Antibody edits against a RelE/StbE toxin

The target is an addiction module toxin of the RelE/StbE family from Eggerthellaceae.

Target (residues unprefixed): MYRSINSPAFERDVKKCMKKHWDMGSFKAAISAILHSDEEPIPLKYNDHALSGNLQGKRELHVKGRTSDWLIMYEIVDGVVGFARTGGHDDLF

Starting antibody Fv (heavy chain H:, light chain L:, each numbered sequentially): VH: QVQLVESGAEVKKPGSSVKVSCKASGGTFSDLIISWVRQAPGRGLEWMGRFDPKYGRTNYAQNFPGRVTITADKSTSTVYMELRSLTSDDTAVYYCAREDILIDADVWGQGTMVTVSS VL: AIRMTQSPSTLSASVGDRVTITCRASQTILFNLAWYQQKPGKAPKLLIYDAISLASGVPSRFSGSGSGTEFTLTISSLQPDDFATYYCQQDDFNSDITFGQGTRLEIK

Here is the predicted structure of the unmutated complex.
Amino acid sequence: MYRSINSPAFERDVKKCMKKHWDMGSFKAAISAILHSDEEPIPLKYNDHALSGNLQGKRELHVKGRTSDWLIMYEIVDGVVGFARTGGHDDLF
Amino acid sequence: QVQLVESGAEVKKPGSSVKVSCKASGGTFSDLIISWVRQAPGRGLEWMGRFDPKYGRTNYAQNFPGRVTITADKSTSTVYMELRSLTSDDTAVYYCAREDILIDADVWGQGTMVTVSS
Amino acid sequence: AIRMTQSPSTLSASVGDRVTITCRASQTILFNLAWYQQKPGKAPKLLIYDAISLASGVPSRFSGSGSGTEFTLTISSLQPDDFATYYCQQDDFNSDITFGQGTRLEIK
């Protein structure tokens, strides 16, 4: 399992998700899938994929799958997961 | 439905060790993350460590440096916690608990009283 | 290690009272907080997980709130069965699991 670091923006984003009463159980499952990705592939339902352009090196995962607007933006550097942002597509882009 | 049954109470002398067992029934053993938590009489809860059988990972609390070993026997669905170099401060009830990724410790063993006396 | 500090340490209340117990983490744990109830001679029982989510079979008079470093457990109308000791617990996946020191809720 990867070790992780949360950005200040990610911490603020998580507070927003909780205030909106979003499904934090699904969020925790998605976080766990990212953290265990050194040992098993992230499940396909999360539609995890690399980002490009000014976000090269970062990845995004869909918390509730392809029909969901809820994203987690993260990167993996030197065996550590850095959580950058989470929330709806419009909030992140 | 997962159930956890611990071994019986033990009385130990200072300087010895104790090995408490936690037998799981129900569920798939490879999915059962087991934590060990102790509680001295009249005191709070203290986490000792956990075992994740899916990844073969063990984590130990920093408060027990070199004193705790957690092992498992998959064939009997049993997790063991061994505490070495016992002192009277180790007199406590020792619990095993199943952690769930989605739900914290939702299943607990009945507790094992370990008394350390000279 | 992340220190968890509960307040108050002891709380006296009457049946029907609204009771609030607080838990403070020494650093952010996001929402990775659980609340447990423990009665003498019994194992702890999970009440709240993920700071706000009610565990199965737990009465709706229990609720959790908070995120980051400040969390509360609320009992909206205290019942006789609720006199017990309450613990908060954190697991942020990066550090040792730690518990608060406990809050003993006593009948007045």

All structures here are predicted, and the binding outcomes are computed from them rather than measured.

1. Do H:R57M, H:L102D and L:T28H make this binder stickier to the target? No, it is predicted to be far less sticky. In CDR-H2, H:R57 forms a salt bridge with E39 and touches M1; H:L102 in CDR-H3 rests on A29, and L:T28 in CDR-L1 on E11. The mutant has no reliable pose. Methionine cannot keep the salt bridge, and aspartate brings charge to a nonpolar contact, but the effects cannot be separated.

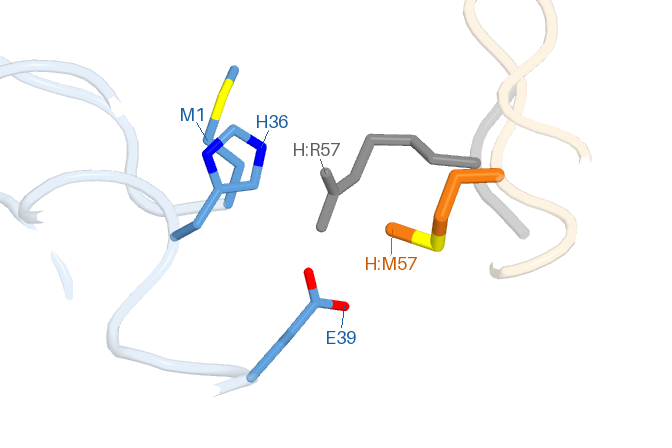
H:R57M near M1, H36 and E39, overlaid on the earlier pose, with the old side chain gray, the new orange and target residues blue. In every panel, a dashed line is a polar contact in that particular model; the text follows the consensus of the predictions, so the two can differ.

2. Does the H:D52K, L:D50Y mutant bind less or more avidly than the best design so far, still the starting one? Less avidly, by prediction. H:D52 only grazes H36, whereas L:D50 in CDR-L2 pairs with K28 on a target helix. The mutant's placement is uncertain, but tyrosine lacks the negative charge for that pairing, a plausible cost.

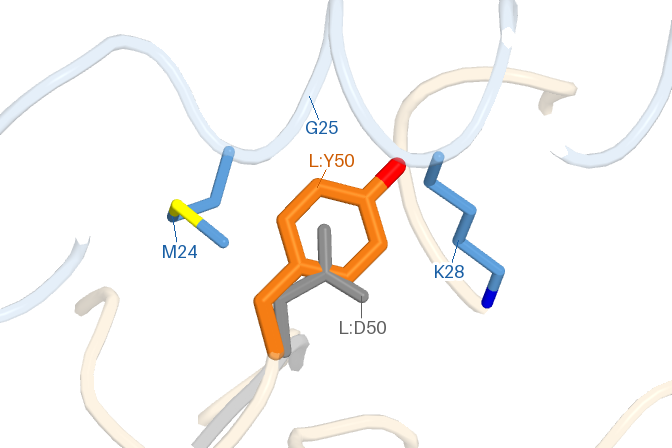
L:D50Y near M24, G25 and K28.

3. Do H:D52P, L:F31L and L:D50N make the association less stable? Yes, it is modelled as less stable. L:F31 in CDR-L1 lies against a largely hydrophobic patch of V14, M18, M24, F27 and K28. Leucine offers less surface, asparagine gives up the salt bridge to K28, and proline may strain CDR-H2. With no dependable pose, these remain inferences.

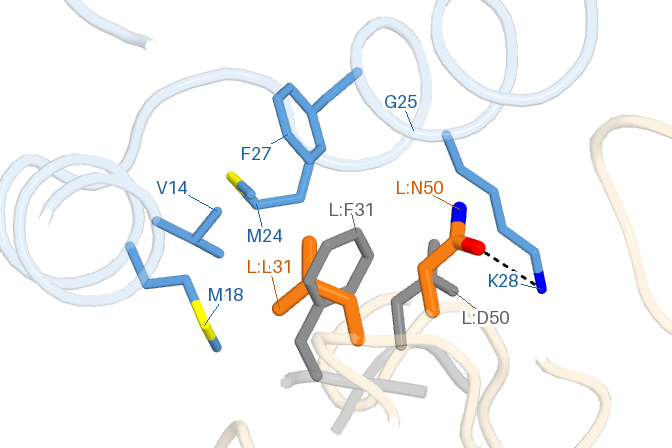
L:F31L and L:D50N among V14, M18, M24, G25, F27 and K28.

4. If the binder carried L:T28H and L:F31M, would binding get stronger? No, it is expected to weaken greatly, and no convincing pose emerges. Histidine adds bulk beside E11, while flexible methionine may fill the hydrophobic patch less well than a flat ring. Either could be responsible.

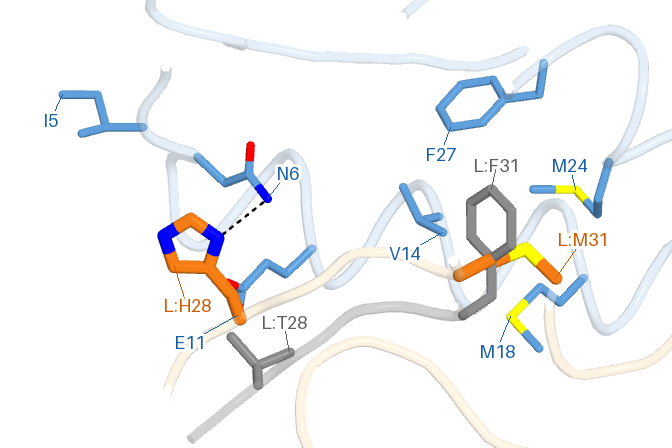
L:T28H and L:F31M with N6, E11, V14, M18, M24 and F27.

5. Is binding increased, decreased or unchanged by L:T28W? Decreased, in the prediction. The small threonine sits against E11, and tryptophan leaves the pose unsettled. This lone edit suggests that a large side chain fits poorly here, which would also agree with the histidine mutants.

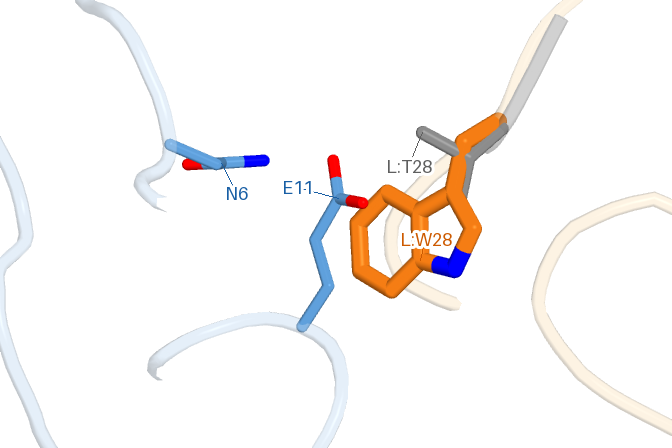
L:T28W beside N6 and E11.

6. Would ordering H:Y55N with H:L102I and L:T28I give me a better binder? No, a much worse one is predicted, with no trustworthy pose. H:Y55 in CDR-H2 lies against H36, E39 and E40 and hydrogen-bonds to E40, a reach asparagine probably lacks. The isoleucines also change the shapes facing A29 and E11, so the cause is unresolved.

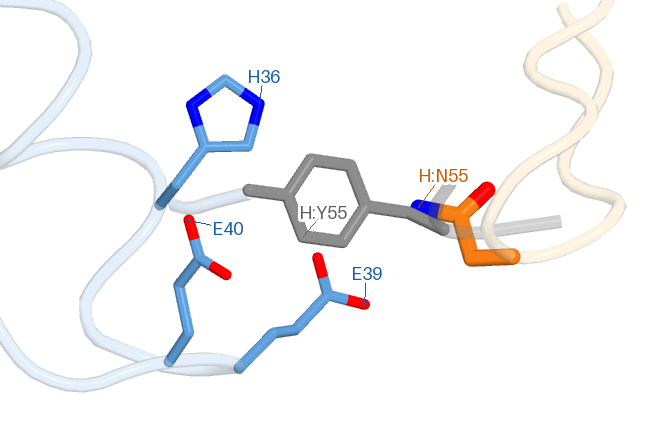
H:Y55N near H36, E39 and E40, overlaid on the earlier pose.

7. Does L:I97W make this binder stickier? Yes, it is predicted to be stickier. Neither side chain at this CDR-L3 position steadily touches the target. Nearby L:F93, already on K28, now also meets I31, S32 and L35, so tryptophan may act indirectly by repositioning the loop. The edit is kept.

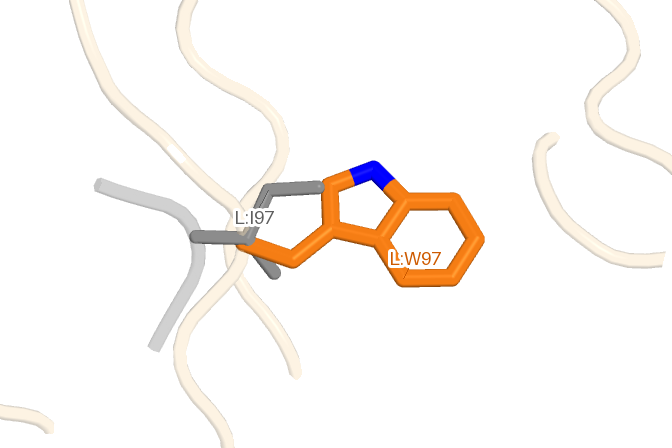
L:I97W, with no target residue close enough to draw.

8. Does the H:Y55R, H:I101L mutant bind less or more avidly than the best design so far? More avidly, as modelled. Arginine gives up tyrosine's contact with E39 but hydrogen-bonds to H36 and takes over the E40 salt bridge from H:K54. Its length and charge suit this acidic loop. In CDR-H3, H:I101 touches S32, while leucine makes no steady contact. Elsewhere, L:T28 gains a hydrogen bond to E11, L:L30 reaches N6 and L:I52 meets M18. Both edits carry forward, sharing the credit.

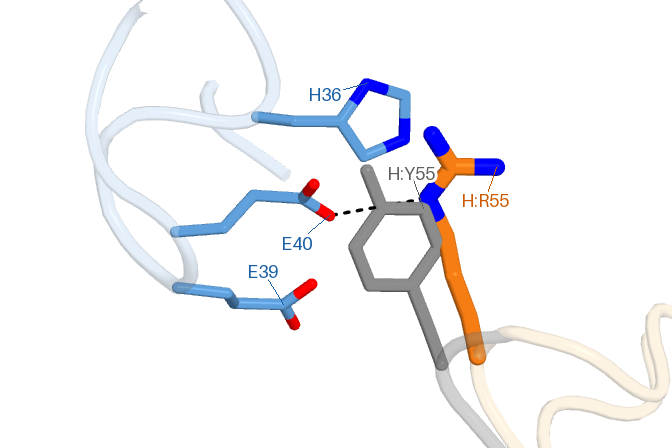
H:Y55R with H36, E39 and E40.

9. Do H:I103T, H:A105L and L:I52R make the association less stable? Yes, far less stable by computation, and the pose becomes uncertain. Neither CDR-H3 position has a steady target contact beforehand. L:I52 in CDR-L2 does lean on M18, making arginine a suspect, though this mutant cannot single it out.

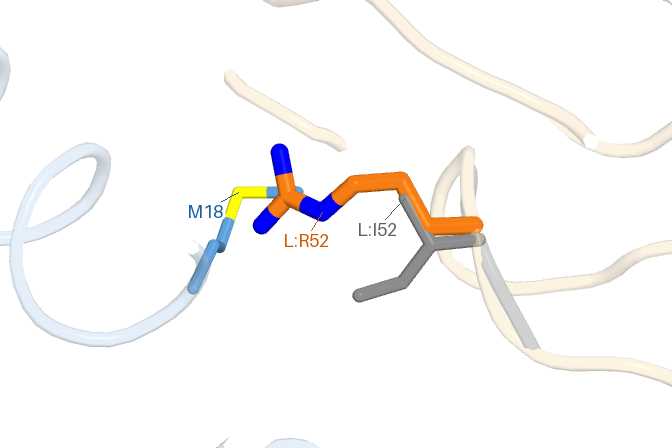
L:I52R beside M18, overlaid on the earlier pose.

10. If the binder carried L:I52R alone, would binding get stronger? No, predicted binding weakens sharply, again without a reliable pose. This edit is enough by itself for a large loss, probably because a long, charged side chain is a poor substitute for isoleucine against nonpolar M18.

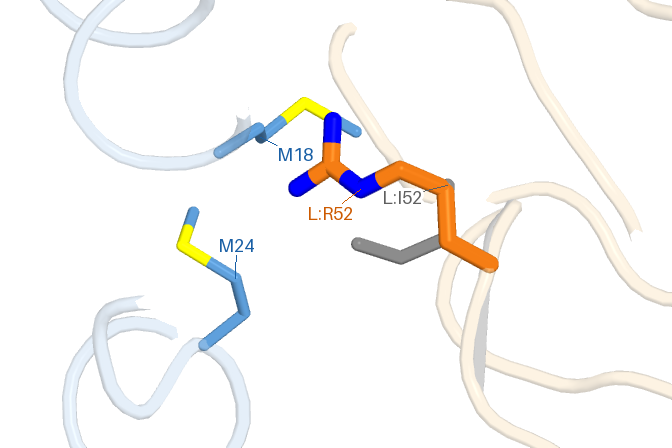
L:I52R near M18 and M24, overlaid on the earlier pose.

11. Is binding increased, decreased or unchanged by L:L30Y with L:D50E? Greatly decreased, according to the model, which cannot place the mutant firmly. L:L30 in CDR-L1 fits against N6 and E11, where tyrosine may be too large. Glutamate keeps the charge of L:D50, but its extra length could misalign the bridge to K28.

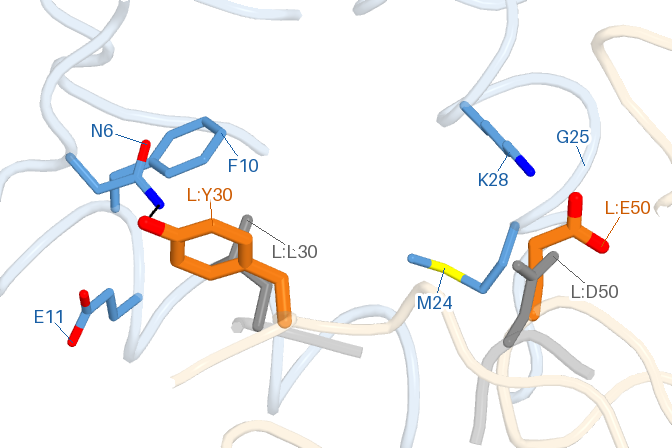
L:L30Y and L:D50E with N6, F10, E11, M24, G25 and K28.

12. Would ordering H:R57I with L:N94L give me a better binder? No, expect a far worse one, with no settled pose. H:R57 pairs with E39, and L:N94 in CDR-L3 hydrogen-bonds to S4 on a target strand and, through the backbone, to R3. Neither hydrophobic replacement can supply polar side-chain bonds, which likely explains the loss.

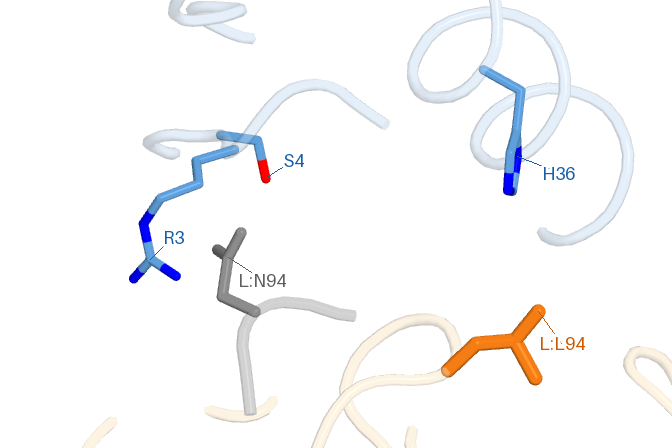
L:N94L near R3, S4 and H36, overlaid on the earlier pose.

13. Do H:I103T and L:N32L make this binder stickier? Yes, stickier in the prediction. In CDR-L1, L:N32 only brushes K28, whereas leucine presses against it, plausibly along lysine's hydrocarbon stem. H:T103 now grazes K28 too, H:L101 gains a backbone hydrogen bond to it, and L:D50 adds packing. Closer enclosure of K28 seems to outweigh losing its salt bridge with L:D91 and the L:T28 hydrogen bond to E11. The pair is kept.

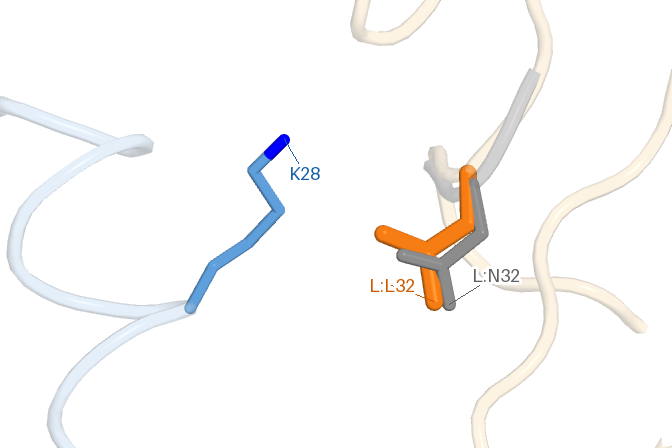
L:N32L beside K28.

14. Does the L:L30K, L:F93L mutant bind less or more avidly than the best design so far? Far less avidly, by prediction, and its pose is doubtful. L:F93 spans K28, I31, S32 and L35, a helical surface leucine may cover poorly. Lysine might seem suited to E11, but it replaces leucine's packing on N6 and E11. Neither edit is isolated.

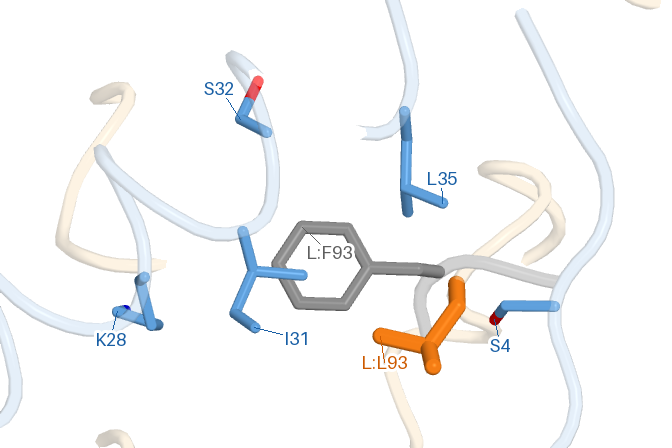
L:F93L among S4, K28, I31, S32 and L35, overlaid on the earlier pose.

15. Do H:R57K, L:D96P and L:W97K make the association less stable? No, it is computed to be more stable. Lysine preserves the salt bridge to E39, and neither CDR-L3 position steadily touches the target before or after, so the contacts do not explain the gain. L:F93 keeps its wider contacts even without the tryptophan. All three edits are retained.

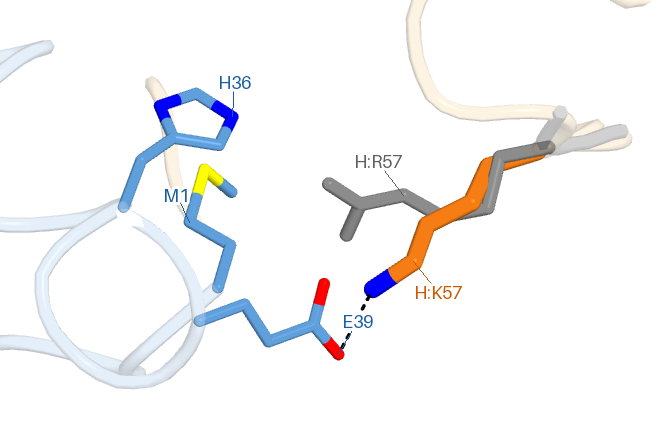
H:R57K with M1, H36 and E39.

16. If the best design so far carried L:I52R, would binding get stronger? No, it is predicted to weaken greatly. Isoleucine rests on M18, while arginine forms a salt bridge with E11 in a different pose. That new bridge apparently cannot make up for abandoning the original fit.

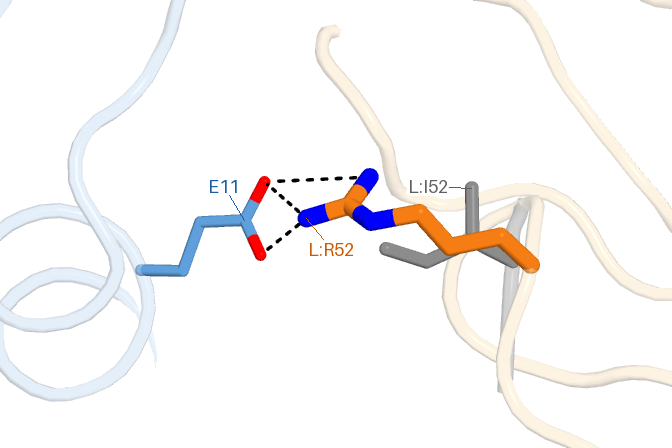
L:I52R with E11, the old binder overlaid on the new pose.

The best design overall is mutant 15, which has a confidently modelled interface and far better predicted binding than the start. It carries H:Y55R, H:R57K, H:I101L, H:I103T, L:N32L, L:D96P and L:I97K.

Final sequence: VH: QVQLVESGAEVKKPGSSVKVSCKASGGTFSDLIISWVRQAPGRGLEWMGRFDPKRGKTNYAQNFPGRVTITADKSTSTVYMELRSLTSDDTAVYYCAREDLLTDADVWGQGTMVTVSS VL: AIRMTQSPSTLSASVGDRVTITCRASQTILFLLAWYQQKPGKAPKLLIYDAISLASGVPSRFSGSGSGTEFTLTISSLQPDDFATYYCQQDDFNSPKTFGQGTRLEIK

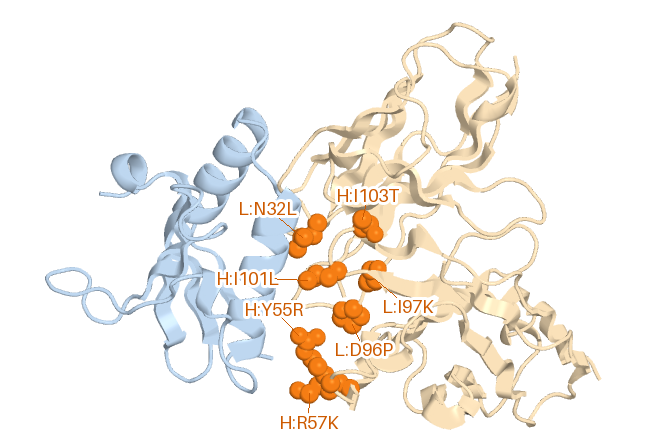
The final complex, target pale blue and binder pale orange, with side chains that differ from the start as orange spheres.

What does this target want from a binder? The predictions favor enclosing K28 with a short acid at L:D50 and nonpolar side chains at L:L32 and H:L101. They favor aromatic rings on the helices, L:F31 against V14, M18, M24 and F27, and L:F93 against I31, S32 and L35, with nonpolar L:I52 on M18. The acidic E39 and E40 suit positive partners, H:K57 and H:R55. Polar L:N94 suits S4, while small L:T28 and aliphatic L:L30 suit the area around E11.

The clearest things to avoid, each tested alone, are arginine in place of L:I52 and tryptophan in place of L:T28. Combined edits also caution against replacing the phenylalanines or removing the polar partners of K28, E39 and S4. Positions without direct contact, such as L:I97, can still improve predicted binding.